# Side-chain replacements in a minibinder against a HAD family hydrolase

The target was a hydrolase of the haloacid dehalogenase (HAD) family.

Target sequence: MIFDRFFPDMYVRSVYELPIDELKKRSIKVLVFDIDNTLAPFDVAKPDDDIVELLKFLKKQGFKLSILSNNNKERIEIFNENLGTLAVYKAGKPGIKKLRAVMKRFDALPEETAMIGDQAFTDVWCGNRAGALSILTSPICKRDQLITKVKRGMERFVMGFYFRREGIKPFKIN

Its site was largely helical and hydrophobic. One helix presented V150, G153, M154, F157 and F161, bordered by the basic residues K149, K151, R156 and R164. Nearby lay I2, F3, F6, F121 and W125.

The starting binder, 79 residues long: SRRARRRRLLRAEGRVNFPGLGELSAEEFAAFLADLDEAERESPALRPAIRAFKGNPDPSSPEGVRLFQELLRQVLDAL

Folding the sequences together gives this model.
């Protein structure tokens, strides 16, 4: 099927619903996150306290954490300032070059790595191309630039085949 | 046009089959067409590709799939 490359291995409402026991069972060592609409709205500069606490909890669970964003250096450095993750900007997703660099930095195999994000056409596809576990989240908010709205519409169309195959409905976006 | 609106309503009321991909509900397909209508109004750069896709009578045909893939490529290139 021509859309299989966009289909995630896991679909969750948010990063708060990551199935931690299942990830450990699959020997996942590295969690790689997008930022915009995955950890925070695109127009919010810093993570809220709940996200900071979640990332601290994931570190205590033994995961190594990275941020992998197509956004610019300034956005990523401000966001990561107090998180202590390996932060990669201008990642070029769905290109896999920088995701592979993250894996190498943590001495992790693709099958030990999860790529987590809200965009099928960048995050999920990047994860799938790299052989990582792809986890699709629902986007935090509907606010997008115009071109992003078109991409969302295309993603919704493609993902309709995924949801039908899995017998599930997409989560509501507030 | 009234004819174009009626064609969209007829597609929205039935299932749209995409051979090798599966079916969409009428609601799912109508929602997609609404997204494309908005994008057509707001994105001059994508407008020709959107119109080409919407103008094809059978989106599941080889030409319909080709037009969808071309539209997708242009959306991804604009990222």
């Amino acid at each position: 099927m021509i859309f299989d490359r966009f289909f995630p291995d896991m679909y969750v409402r948010s990063v708060y619903e990551l199935p931690i026991d299942e990830l450990k069972k699959r020997s996942i060592k590295v969690l790689v996150f997008d930022i915009d609409n995955t950890l925070a709205p695109f127009d919010v500069a810093k993570p809220d306290d709940d996200i900071v606490e979640l990332l601290k909890f994931l570190k205590k669970q033994g995961f190594k954490l990275s941020i992998l964003s197509n956004n610019n250096k300034e956005r990523i450095e401000i966001f990561n300032e107090n998180l202590g993750t390996l932060a990669v900007y201008k990642a070029g997703k769905p290109g896999i070059k920088k995701l592979r660099a993250v894996m190498k930095r943590f001495d992790a195999l693709p099958e030990e790595t999860a790529m987590i994000g809200d965009q099928a056409f960048t995050d999920v596809w990047c994860g799938n191309r790299a052989g990582a576990l792809s986890i699709l989240t629902s986007p935090i908010c509907k606010r997008d630039q115009l071109i992003t709205k078109v991409k969302r519409g295309m993603e919704r169309f493609v993902m309709g085949f995924y949801f039908r195959r899995e017998g599930i409905k997409p989560f509501k976006i507030n | 046009s009234r004819r174009a609106r009626r064609r969209r309503l007829l597609r929205a009321e039935g299932r749209v089959n995409f051979p090798g991909l599966g079916e969409l509900s009428a609601e799912e397909f109508a929602a997609f067409l609404a997204d494309l209508d908005e994008a057509e109004r707001e994105s001059p750069a994508l407008r020709p590709a959107i119109r080409a896709f919407k103008g094809n009578p059978d989106p599941s045909s080889p030409e319909g799939v080709r037009l969808f893939q071309e539209l997708l490529r242009q959306v991804l290139d604009a990222l």

All structures and binding effects here were inferred by computation, not observed in experiments. Each design was built on, and compared with, the best one so far, called the baseline. Replacements always refer to the binder.

## R15Y and A39I

With R15Y and A39I applied, binding was presumably reduced. R15, in the binder's first strand, had sat near the like-charged target R164, while A39 in helix 2 had touched target V150. Isoleucine may have been too bulky there, but no reliable complex emerged to show which replacement was responsible.

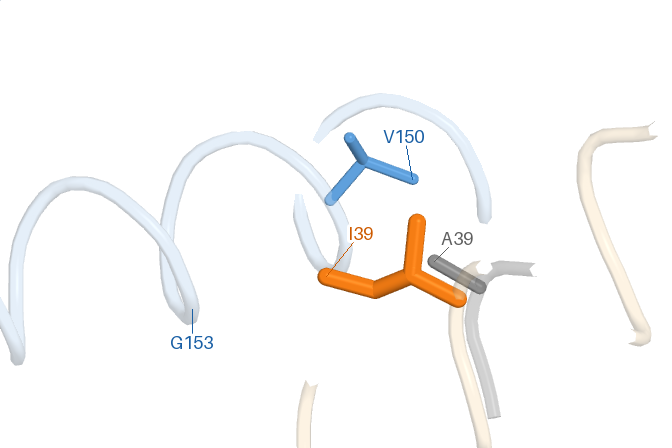
A39I beside target V150 and G153, with the old side chain in gray, the new one in orange and target residues in blue. Here and below, any dashes link polar atoms that lie close in one sampled model; the text counts only contacts that most of the models share.

## L71S

When L71S was made, binding was likely to be poorer. L71 in helix 4 had rested against target M154, and the variant could not be placed with confidence. Small, polar serine probably left that hydrophobic surface uncovered.

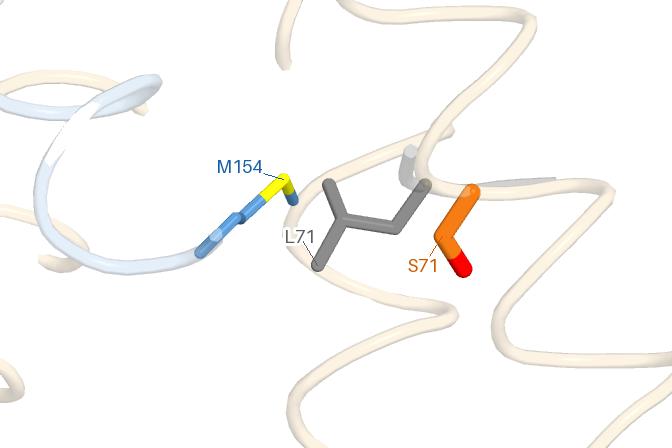
L71S beside target M154.

## N17R and L24V

The design with N17R and L24V was predicted to bind more tightly than the baseline. Position 17 made no stable target contact before or after. In strand 2, V24 kept the leucine's contacts with target F157 and F161 but gave up G160, and binder Q69 reached target I2. Valine suits strands, which may have helped, though neither replacement was tested alone. Both were carried forward.

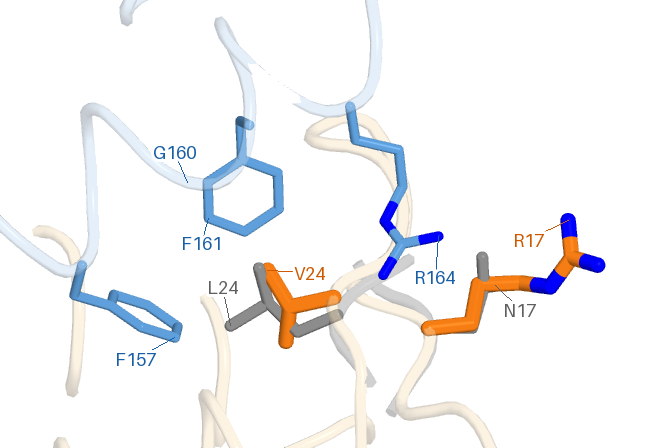
L24V and N17R, shown with target F157, G160, F161 and R164.

## L46Q

With L46Q applied, binding was presumably much enhanced. Glutamine in helix 3 still lay against target V150, as leucine had. Binder S43 and I50 now joined it there and A39 reached target K149, although binder V75 lost target M154. Glutamine can pack through its methylene groups while its amide stays hydrated, which may have let the region settle closer. L46Q entered the baseline.

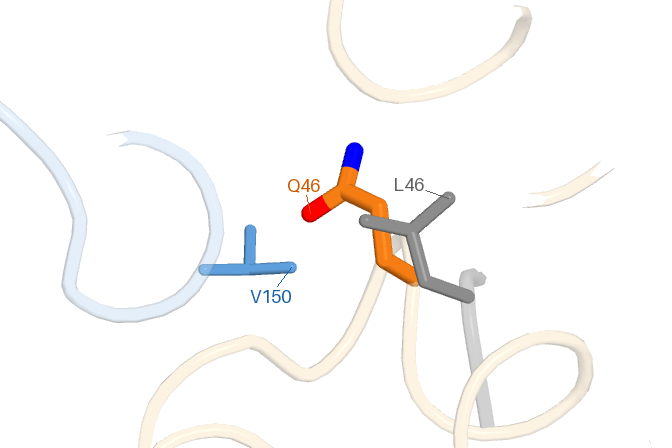
L46Q beside target V150.

## F29E and L76F

Once F29E and L76F were made, binding was likely to be far poorer. F29 in helix 2 had contacted target F157, and L76 in helix 4 had nestled among target F6, F121 and W125. The variant had no trustworthy placement. A charge beside F157 or crowding in the aromatic cluster could each have been responsible.

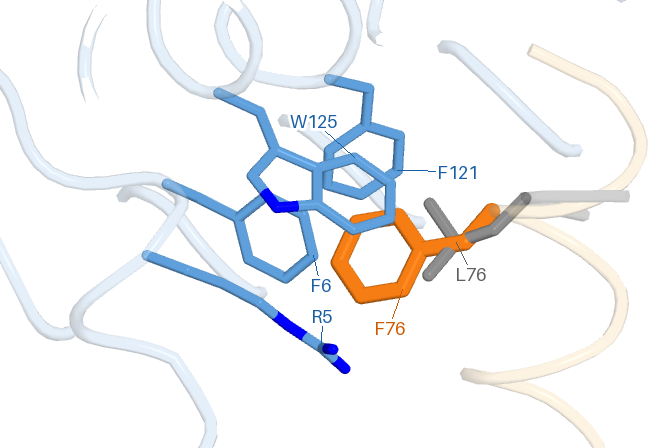
L76F laid onto the earlier design's pose, with target R5, F6, F121 and W125.

## F18Y and L76A

The design with F18Y and L76A was expected to bind far more loosely, and its binding position was uncertain. F18 in strand 1 had leaned on target F157, where tyrosine would add a hydroxyl to greasy surroundings. Alanine would probably fall short of the aromatic cluster that L76 had reached. The two effects could not be separated.

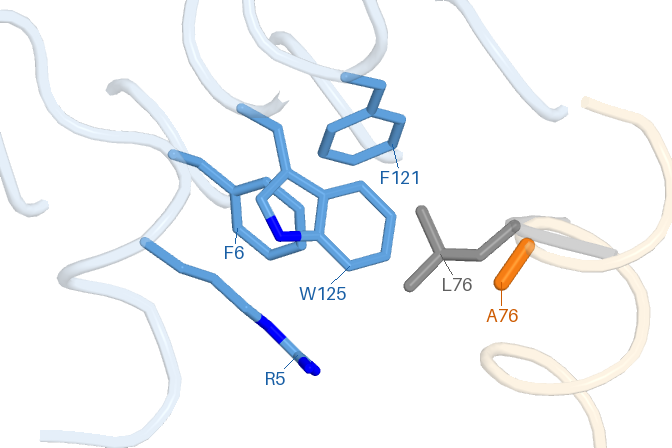
L76A laid onto the earlier design's pose, with target R5, F6, F121 and W125.

## R15D and F32N

With R15D and F32N applied, binding was presumably much reduced. D15 removed the like-charge pairing with target R164 but formed no lasting contact. F32 in helix 2 had covered target G153, M154 and F157, whereas N32 reached only F157. The binder shifted, bringing its F29 and L33 onto target F161 and F157 but pulling its F18 and L21 off their earlier partners. Losing the broad ring may have unseated it.

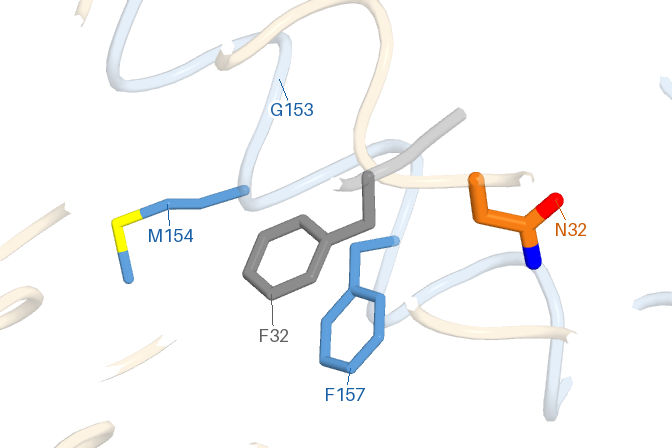
F32N beside target G153, M154 and F157.

## F68Y and L79F

When F68Y and L79F were made, binding was likely to be far poorer. In helix 4, Y68 kept target M154 and F157 but lost F3. At the binder's C terminus, F79 kept target K151 but traded P94 and F121 for I147. The salt bridge from binder E28 to target R164 also disappeared. Either larger side chain may have fitted badly.

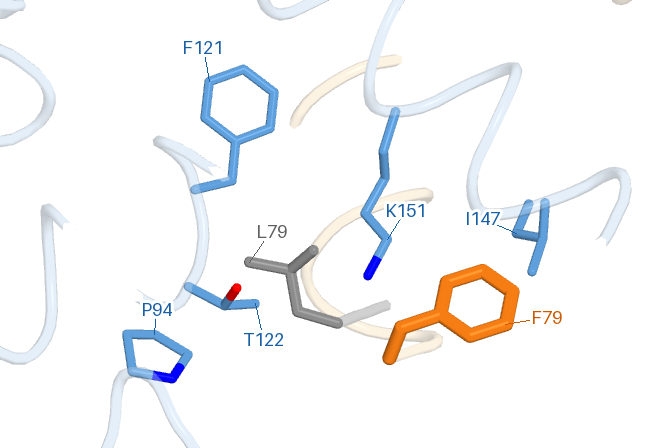
L79F among target P94, F121, T122, I147 and K151.

## E42D and L76M

The design with E42D and L76M was predicted to bind far more loosely. D42 in helix 2 retained the salt bridge to target K149, and M76 still met target F6, F121 and W125, so the contacts did not explain the result. Aspartate's weaker preference for helices or methionine's flexibility might have contributed.

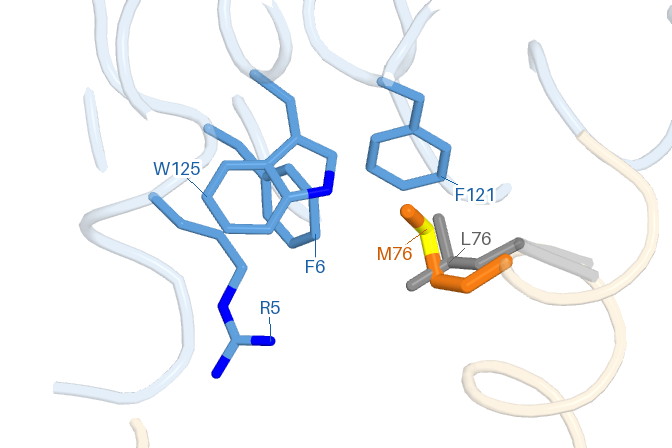
L76M among target R5, F6, F121 and W125.

## F32M

With F32M alone applied, binding was presumably much reduced. Methionine held on to target F157 but lost G153 and M154. Binder S43 and Q46 also left target V150, and the salt bridge to target R164 broke. Hydrophobicity was apparently not enough. Because glycine has no side chain, target G153 leaves a flat patch on its helix that a ring probably covers best.

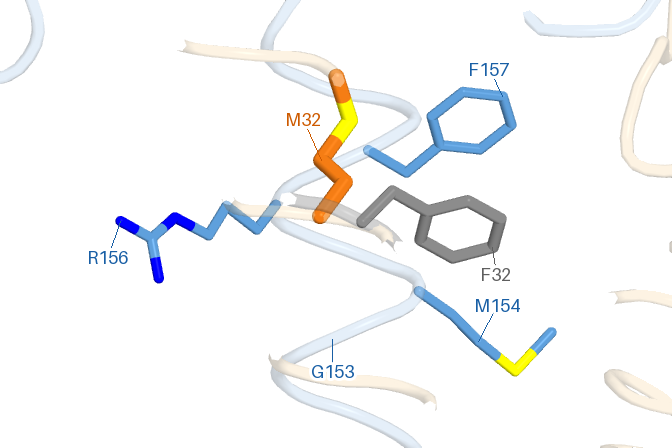
F32M beside target G153, M154, R156 and F157.

## G22E and E38Q

Once G22E and E38Q were made, binding was likely to be far poorer. G22 in strand 2 had grazed target F161, while E22 found no regular partner. Q38 in helix 2 still touched target K149 but, being neutral, lost the salt bridge. Either the missing charge or the loss of glycine's backbone freedom could have mattered.

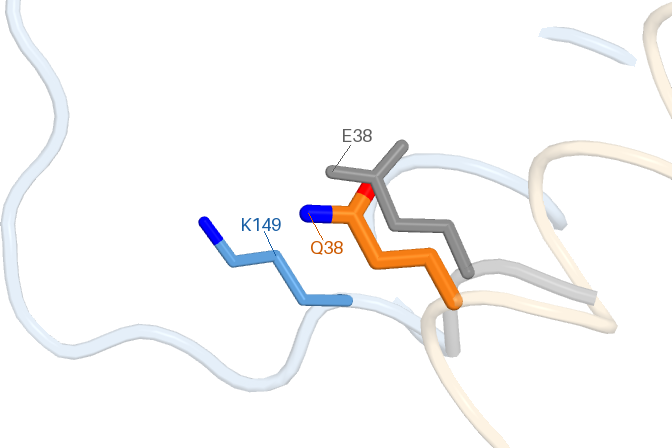
E38Q beside target K149.

## S43Y and V75Y

The design with S43Y and V75Y was expected to bind far more loosely. Both original residues had contacted target V150, and neither tyrosine did. Y43, in a loop, moved to target L146 and I147, while Y75 in helix 4 kept target F121 and K151 and added M154. The binder shifted and its E42 lost target K149, suggesting too little room for these rings together.

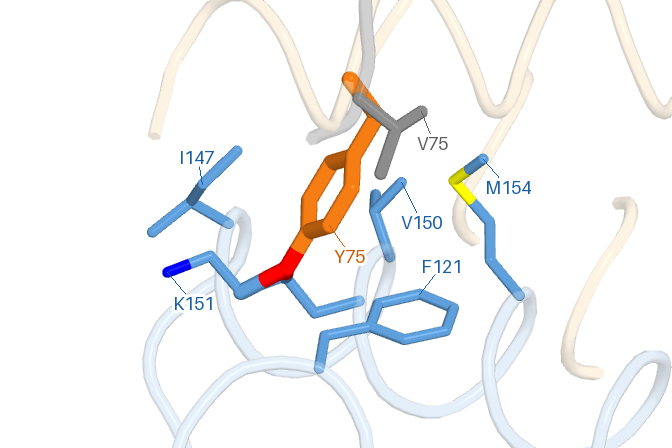
V75Y among target F121, I147, V150, K151 and M154.

## E42Q and A78E

With E42Q and A78E applied, binding was presumably reduced. Q42 stayed against target K149 without the salt bridge. In helix 4, where A78 had made no stable contact, glutamate only brushed target T148. That light touch may not have repaid the lost charge pair.

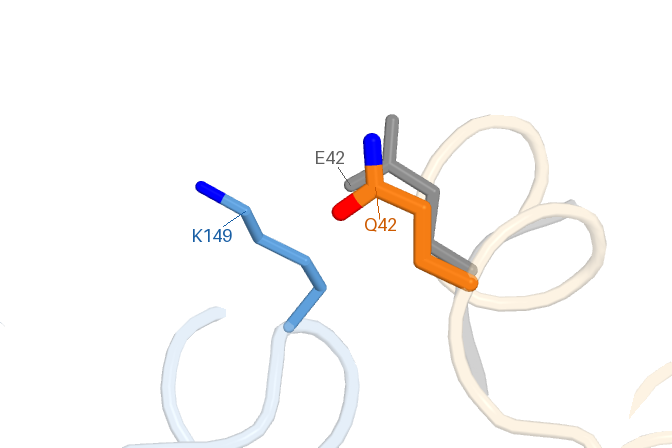
E42Q beside target K149.

## F32I and Q69L

When F32I and Q69L were made, binding was likely to be far poorer. Like asparagine and methionine before it, I32 kept only target F157, again suggesting a need for the ring. In helix 4, position 69 exchanged a glancing contact with target I2 for equally light ones with R5 and F6. Binder L21 moved from target I2 and F3 to M1 and F161.

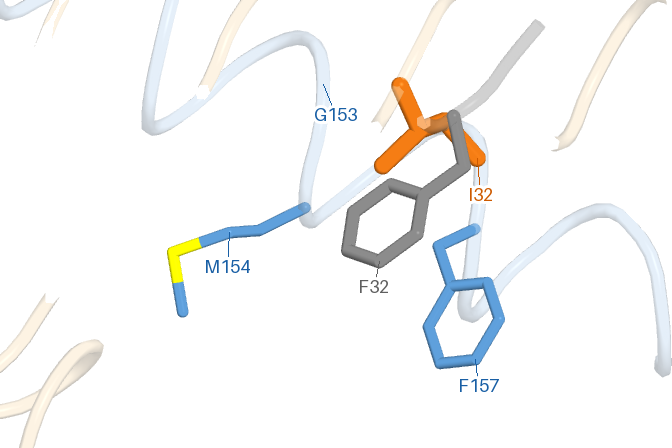
F32I beside target G153, M154 and F157.

## V65N and L72F

The design with V65N and L72F was predicted to bind more tightly. Both positions lay in helix 4, and 65 had no stable target contact in either form. L72 had touched target F121 and M154, whereas F72 kept M154 and swapped F121 for F3 and F6. Binder L79 also gained target W125. Packing among aromatic rings was a plausible cause, although V65N may have contributed. Both replacements joined the baseline.

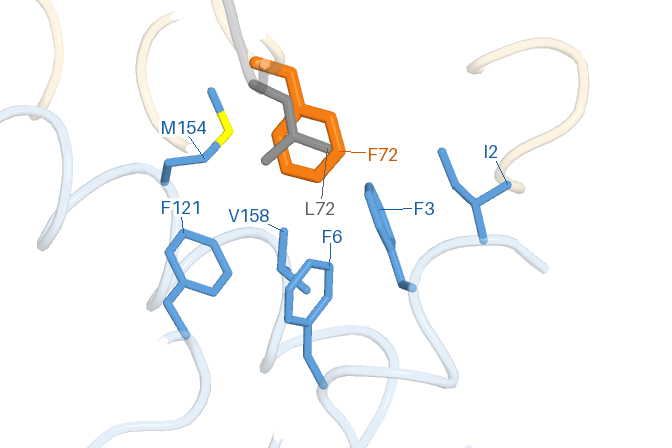
L72F among target I2, F3, F6, F121, M154 and V158.

## F68I

With F68I applied, binding was presumably much reduced. F68 had spanned target M154 and F157, but isoleucine made no lasting target contact. Binder I50 also lost target V150, and binder L76 lost target W125. The shorter, branched side chain probably could not reach across the interface.

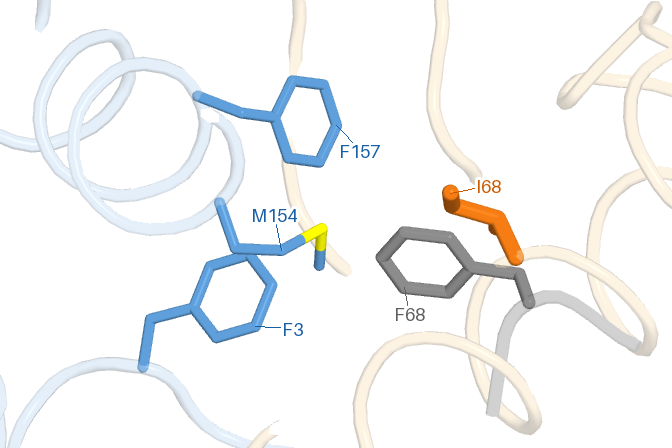
F68I beside target F3, M154 and F157.

## The resulting design

The best design carried N17R, L24V, L46Q, V65N and L72F. It was predicted to bind far better than the starting binder, with a confidently modelled interface.

Final sequence: SRRARRRRLLRAEGRVRFPGLGEVSAEEFAAFLADLDEAERESPAQRPAIRAFKGNPDPSSPEGNRLFQELFRQVLDAL

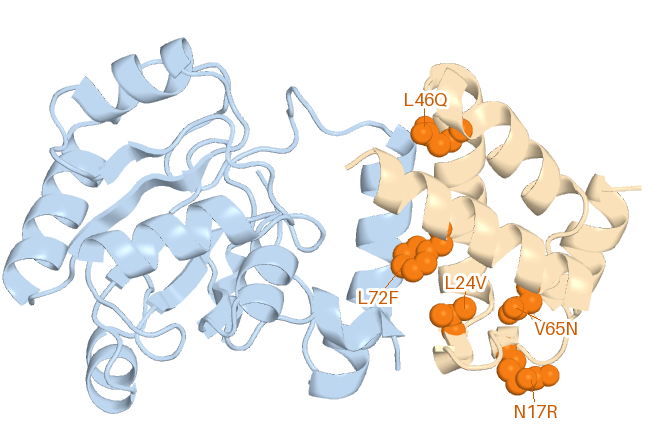
The whole final complex, with the target in pale blue, the binder in pale orange and side chains that differ from the start as orange spheres.

## What this target wants from a binder

The predictions favored a hydrophobic core over target G153, M154 and F157, supplied by binder F32, F68 and L71. Single replacements supported each of these: phenylalanine outdid methionine at 32 and isoleucine at 68, and leucine outdid serine at 71. Around target V150, glutamine was strongly favored over leucine at binder position 46, alongside the compact A39, S43 and V75.

Evidence elsewhere came from paired replacements and was less certain. It favored binder F72 against target F3 and F6, V24 against target F157 and F161, and leucines at 76 and 79 against target F121 and W125. At the rim, the favored design paired acidic residues with the target's basic ones: binder E38 and E42 with K149, D35 with R156, and E28 with R164.

The predictions argued against removing the central rings, placing small polar groups over target M154, crowding target V150 with bulky side chains, or neutralizing the glutamates facing target K149.